A surface that mixes oily and charged side chains asks a binder to cover the former from water without leaving the latter stranded. This was the problem posed by a largely helical site on the biliverdin-producing heme oxygenase of Actinomycetota, where methionine, leucine, isoleucine and tryptophan lay among arginines, lysines and acidic residues.

The target sequence was: MTTTEAVETPLALSEQIRQATWGDHGDAEKATYMDDLLAGKLNLAQYSVLKEQLWFVYNEIEEAANRFADDSAAQPFASVDWMSKLRRLPSLERDLDFMNPGWRGTIEPTPETQAYVARLREKASDWAPGWVAHHYTRYMGDLSGGQMIARLAWKLYDISPERGAEFYHFADIESPKAFREDYRDALDALPLDEEERLAMVAEVKAAYRLNTDMLANLNAYLPR

The starting design, an 88-residue minibinder, was: MVDAEDFSEEEQVEALRQAYFNGFSHPEFLDEVDPSDDEDWEELLEAALEFYVEYLRLGGDFEEWERMTLEERAEENRRLLREAKRRR

All structures were predictions, and every effect on binding was inferred from their computed interfaces rather than measured. Each step made one replacement in the binder and was compared with the parent sequence, the best design up to that point.

Glutamate in place of Gln12, in the binder's first helix, gave a large predicted loss. Glutamine had only grazed target Lys155, and although an acid might seem a natural partner for lysine, the variant could not be placed on the target with confidence. So faint an original contact did not explain the result.

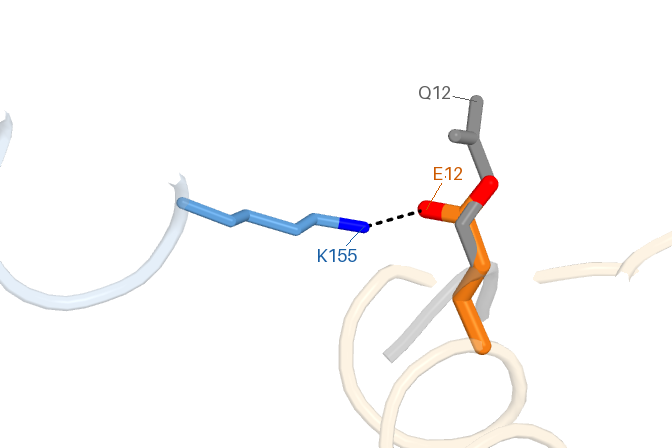
Glutamate in place of Gln12 beside target Lys155, with the old side chain gray, the new one orange and target residues blue. In every panel, a dashed line is a polar contact in that particular model; only those that persist from model to model count as bonds in the text.

Glutamate in place of Asp31, in the second helix, left the modelled interaction essentially unchanged. Aspartate had formed salt bridges with target Arg180 and Arg184, whereas the longer glutamate showed a backbone hydrogen bond to target Lys177 instead. Those particular ion pairs were apparently dispensable, at least while the position stayed acidic.

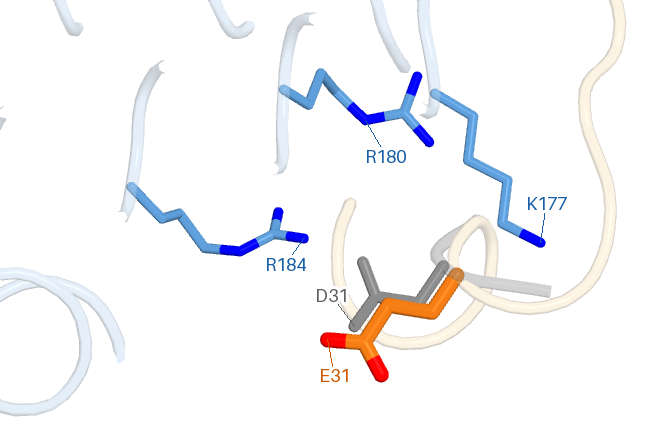
Glutamate in place of Asp31, with target Lys177, Arg180 and Arg184.

With lysine in place of Asp38, in the third helix, the design was predicted to bind far more weakly. Aspartate had made a salt bridge with target Arg151, and the variant had no reliable docked arrangement. Reversing the charge probably turned attraction into repulsion, beside an arginine that also engaged the binder's Pro35, Ser36 and Trp41.

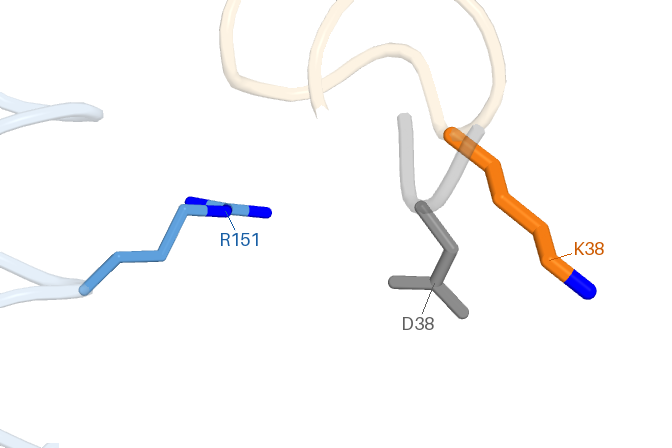
Lysine in place of Asp38, with target Arg151.

Glutamine in place of Asp34, in the loop between the second and third helices, was inferior by the score. Aspartate had rested against target Lys177. The variant's position on the target was uncertain, leaving no new contacts from which to read a cause.

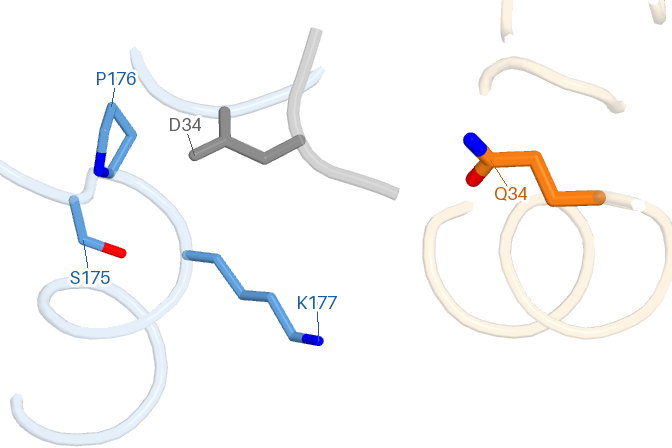
Glutamine in place of Asp34, laid onto the earlier design's pose, with target Ser175, Pro176 and Lys177.

Tyrosine in place of Asp34 brought neither a predicted gain nor a loss. A backbone hydrogen bond to target Lys177 succeeded the earlier packing, and the binder shifted. Its Leu16 reached target Met148 and its Tyr20 reached target Met34 and Gly145, while its Val13, Leu30 and Pro35 lost contacts with target Leu156, Arg180 and Gln147, respectively. These changes may have cancelled out. Since tyrosine is also neutral, loss of charge alone could not account for the glutamine result.

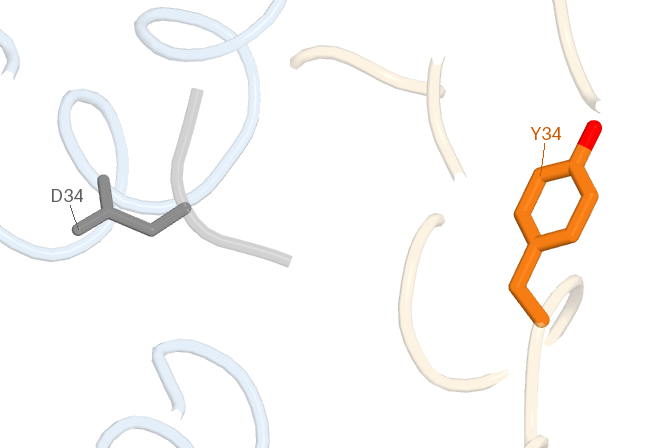
Tyrosine in place of Asp34, with the old binder laid onto the new pose and no target residue near enough to draw.

Threonine in place of Glu28, in the second helix, was predicted to bind about as tightly as the parent sequence. Glutamate had lain against target Arg18 and Trp22 and formed a salt bridge with the arginine; the shorter threonine scarcely reached either. The ion pair seemed to contribute little, as can happen when attraction merely repays the cost of stripping water from the charges.

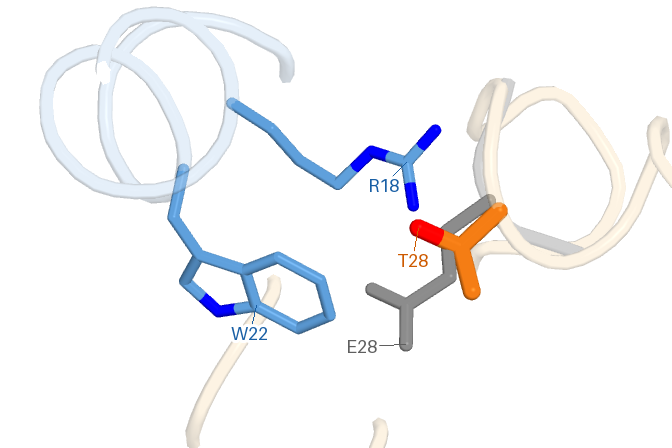
Threonine in place of Glu28, with target Arg18 and Trp22.

Asparagine in place of Asp37, in the loop before the third helix, made no appreciable difference to the score. Both side chains only brushed target Arg151, so this charge appeared unimportant even so near a basic residue.

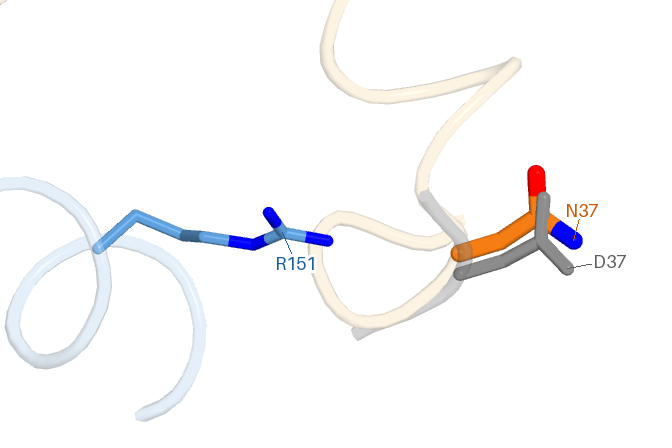
Asparagine in place of Asp37, with target Arg151.

With aspartate in place of Glu32, in the second helix, predicted binding held level. Either acid made only marginal contact with target Lys177. The binder's Val33 gained a backbone hydrogen bond to target Arg180 and its Asp34 met target Pro176, while its Tyr20 lost packing against target Glu29, with no evident net benefit.

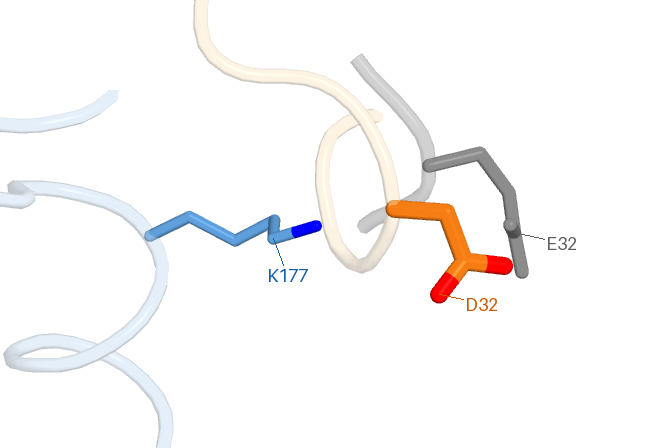
Aspartate in place of Glu32, with target Lys177.

Leucine in place of Arg17, in the first helix, weakened the modelled interaction. Arginine had paired its charged tip with target Asp35 while packing against target Leu38 and Ala39. The variant yielded no dependable binding geometry, plausibly because leucine supplied hydrocarbon without the reach or charge to engage the aspartate.

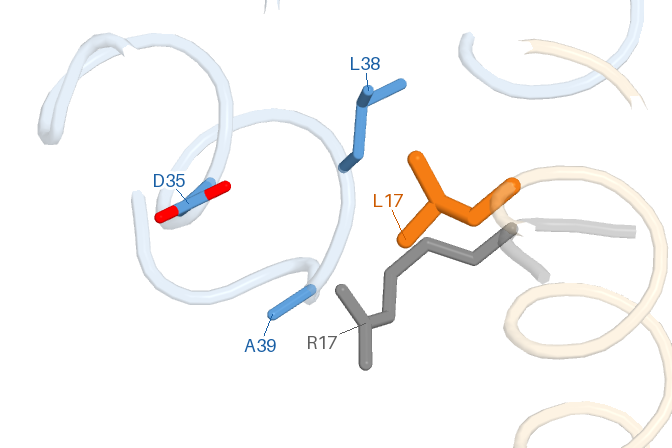
Leucine in place of Arg17, with target Asp35, Leu38 and Ala39.

Serine in place of Val33, in the loop after the second helix, was expected to make a much weaker binder. Valine had hardly touched target Arg180, and the variant had no trustworthy placement, so contacts offered no explanation. The branched, nonpolar valine may have helped hold the loop in shape.

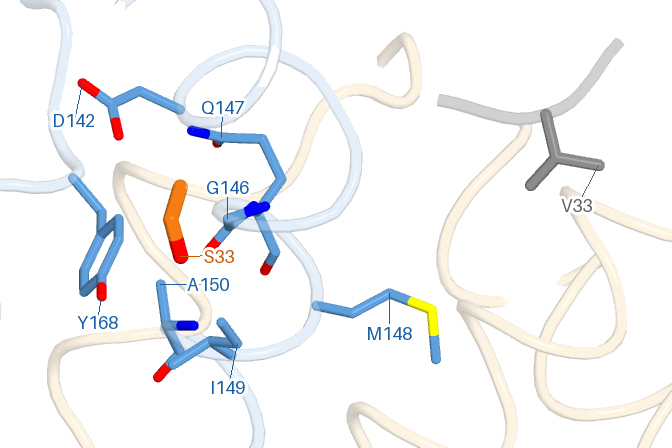
Serine in place of Val33, laid onto the earlier design's pose, with target residues including Asp142, Gln147, Met148 and Tyr168.

Phenylalanine in place of Leu70, in the fifth helix, produced a predicted gain. Leucine had made no consistent contact with the target, whereas phenylalanine packed against target Trp22. The larger, flat ring presumably reached the indole and shielded some of its surface from water. The replacement was carried forward in the new parent sequence.

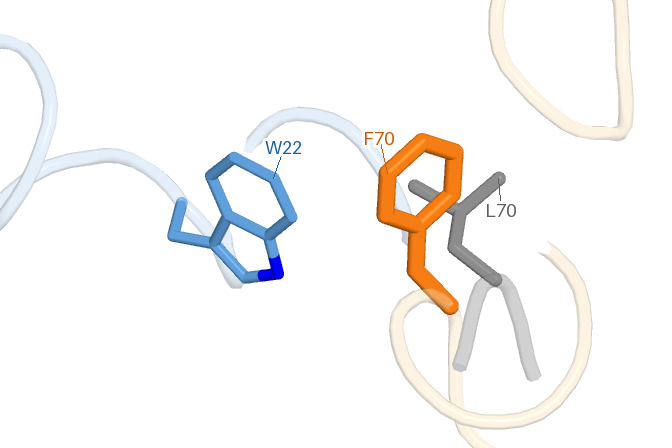
Phenylalanine in place of Leu70, with target Trp22.

Alanine in place of Glu28 was on a par with this parent sequence by the score. The salt bridge to target Arg18 and the packing against target Trp22 disappeared, leaving only a light touch on the arginine. As with threonine, the glutamate's contacts appeared expendable.

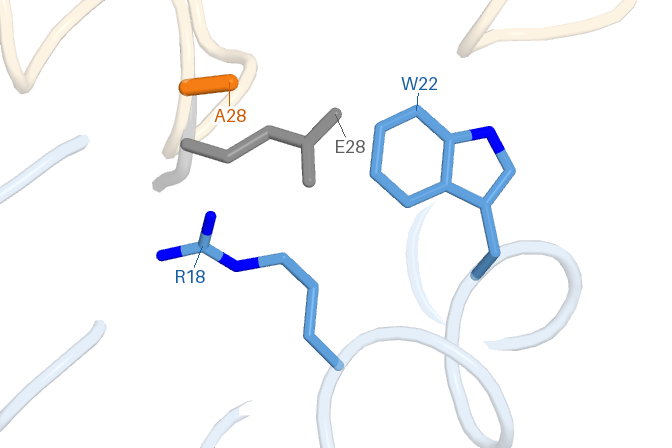
Alanine in place of Glu28, with target Arg18 and Trp22.

Aspartate in place of Glu32, now alongside Phe70, was predicted to bind more weakly. Both acids again merely skimmed target Lys177, and the contacts did not reveal why a previously neutral replacement had become costly. Its effect seemed to depend on the rest of the sequence.

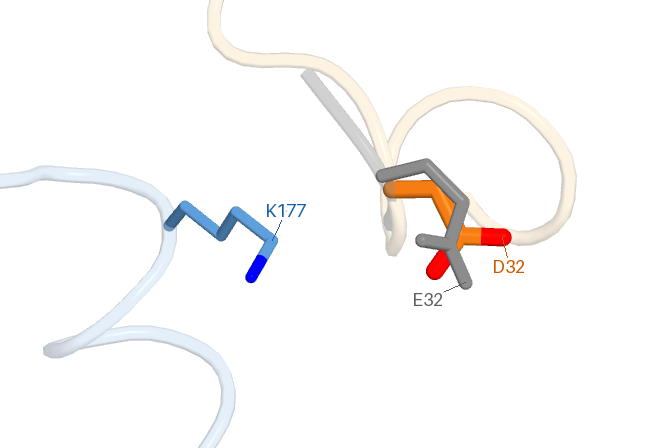
Aspartate in place of Glu32 in the Phe70 design, with target Lys177.

Lysine in place of Glu28 gave a predicted loss. It kept the packing against target Trp22 but lost the contacts with target Arg18; elsewhere, the binder's Ser36 gained packing with target Pro176 and its His26 lost packing with target His25. Because threonine and alanine had been tolerated, the missing salt bridge was an insufficient explanation. A positive charge near target Arg18 with no acidic partner was a likelier cause.

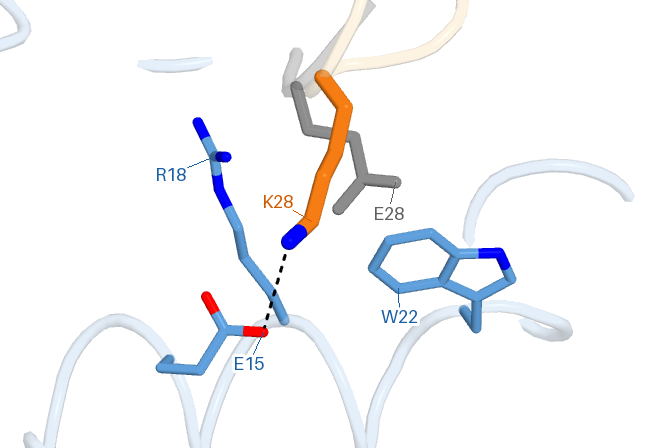
Lysine in place of Glu28, with target Glu15, Arg18 and Trp22.

Serine in place of Arg17 was inferior by the score. The small side chain barely reached target Leu38 and gave up the contacts with target Asp35 and Ala39. The binder's Phe70 also left target Trp22, although its Gln12 gained a hydrogen bond to target Lys155. Together with the leucine result, this suggested that the position needed arginine's combination of length and charge.

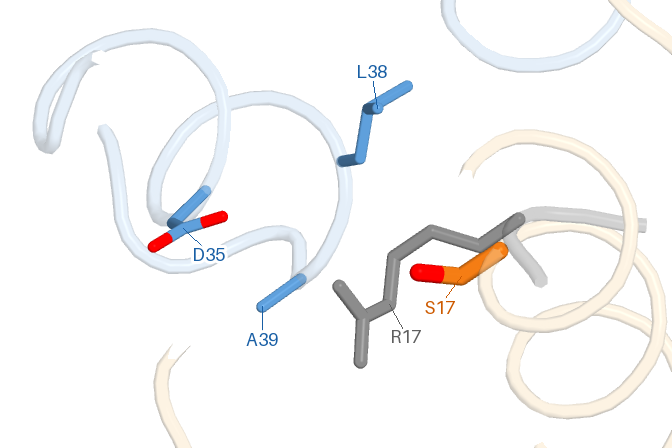
Serine in place of Arg17, with target Asp35, Leu38 and Ala39.

With isoleucine in place of Glu43, in the third helix, the modelled interaction grew stronger. Neither residue made steady contact with the target, so the effect was presumably indirect, perhaps through altered packing or reduced negative charge within the binder. The binder's Val13 now packed against target Leu152, its Phe21 against target Met34, and its His26 hydrogen-bonded to target Thr21. Meanwhile, salt bridges from its Glu28 to target Arg18 and from its Asp31 to target Arg184 were lost. Ile43 joined Phe70 in the parent sequence.

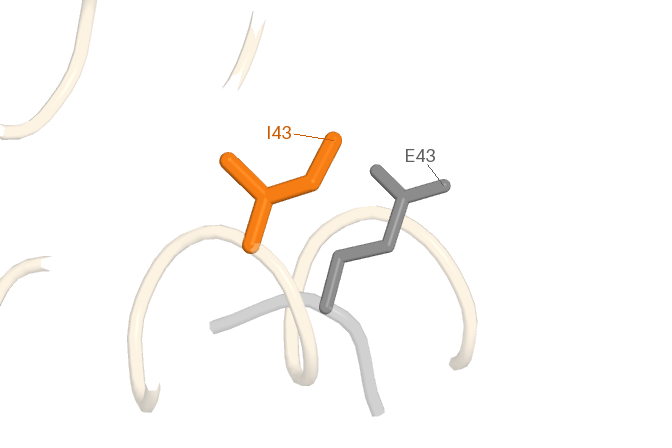
Isoleucine in place of Glu43, with no target residue near enough to draw.

Arginine in place of Glu28 was predicted to bind more tightly. In this parent sequence, glutamate had packed against target Arg18, hydrogen-bonded to target Tyr136 and paired with target Arg184. Arginine instead formed a salt bridge with target Glu15 and lay against target Trp22, despite the nearby like charge of target Arg18. The binder's Asp31 gained a salt bridge to that same Arg18 and a backbone hydrogen bond to target Lys177, and its Pro27 packed against target His25. Its Glu9, Val13 and Tyr20 lost packing with target Lys155, Leu152 and Gly145, respectively. Unlike lysine, arginine had found an acidic partner, which may have outweighed the repulsion, although the two were tested in different parent sequences. The replacement was kept.

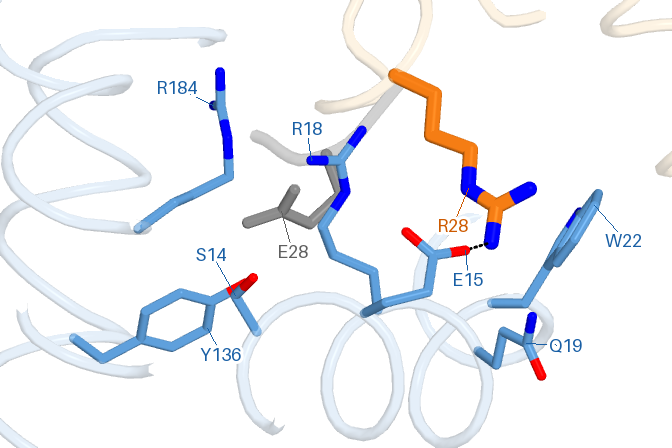
Arginine in place of Glu28, with target residues including Glu15, Arg18, Trp22, Tyr136 and Arg184.

The best design overall thus combined Arg28, Ile43 and Phe70. It had a confidently predicted interface and was expected to be a far stronger binder than the starting design.

Its sequence was: MVDAEDFSEEEQVEALRQAYFNGFSHPRFLDEVDPSDDEDWEILLEAALEFYVEYLRLGGDFEEWERMTFEERAEENRRLLREAKRRR

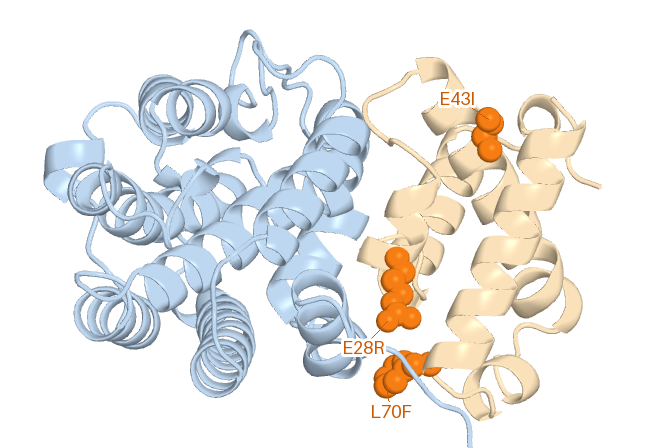
The final complex, with the target pale blue, the binder pale orange and the side chains that differ from the start as orange spheres.

The predictions favored a nonpolar center bordered by well-matched charges. In that center, the binder's Val13 and Leu16 covered target Leu156 and Leu152, while its aromatic Tyr20, Phe21, Phe24 and Trp41 spread over the patch formed by target Leu38, Met148 and Ile149. These binder residues were never varied, so their importance rested on the models alone. The binder's Pro35 and Ser36 made backbone hydrogen bonds to target Arg151, and its acidic Asp31 met target Arg18, Arg180 and Arg184.

Among the binder positions tested, the predictions favored arginine at 17 facing target Asp35, an acid at 38 facing target Arg151, an aromatic ring at 70 against target Trp22, and arginine at 28 where it could reach target Glu15. They also preferred isoleucine to glutamate at 43, away from the interface. They disfavored a positive charge at 38, shorter uncharged residues at 17, lysine at 28, glutamine at 34 and, once Phe70 was present, aspartate at 32. Gln12 and Val33 were best left alone, since replacing either brought a large predicted loss despite their slight contact with the target.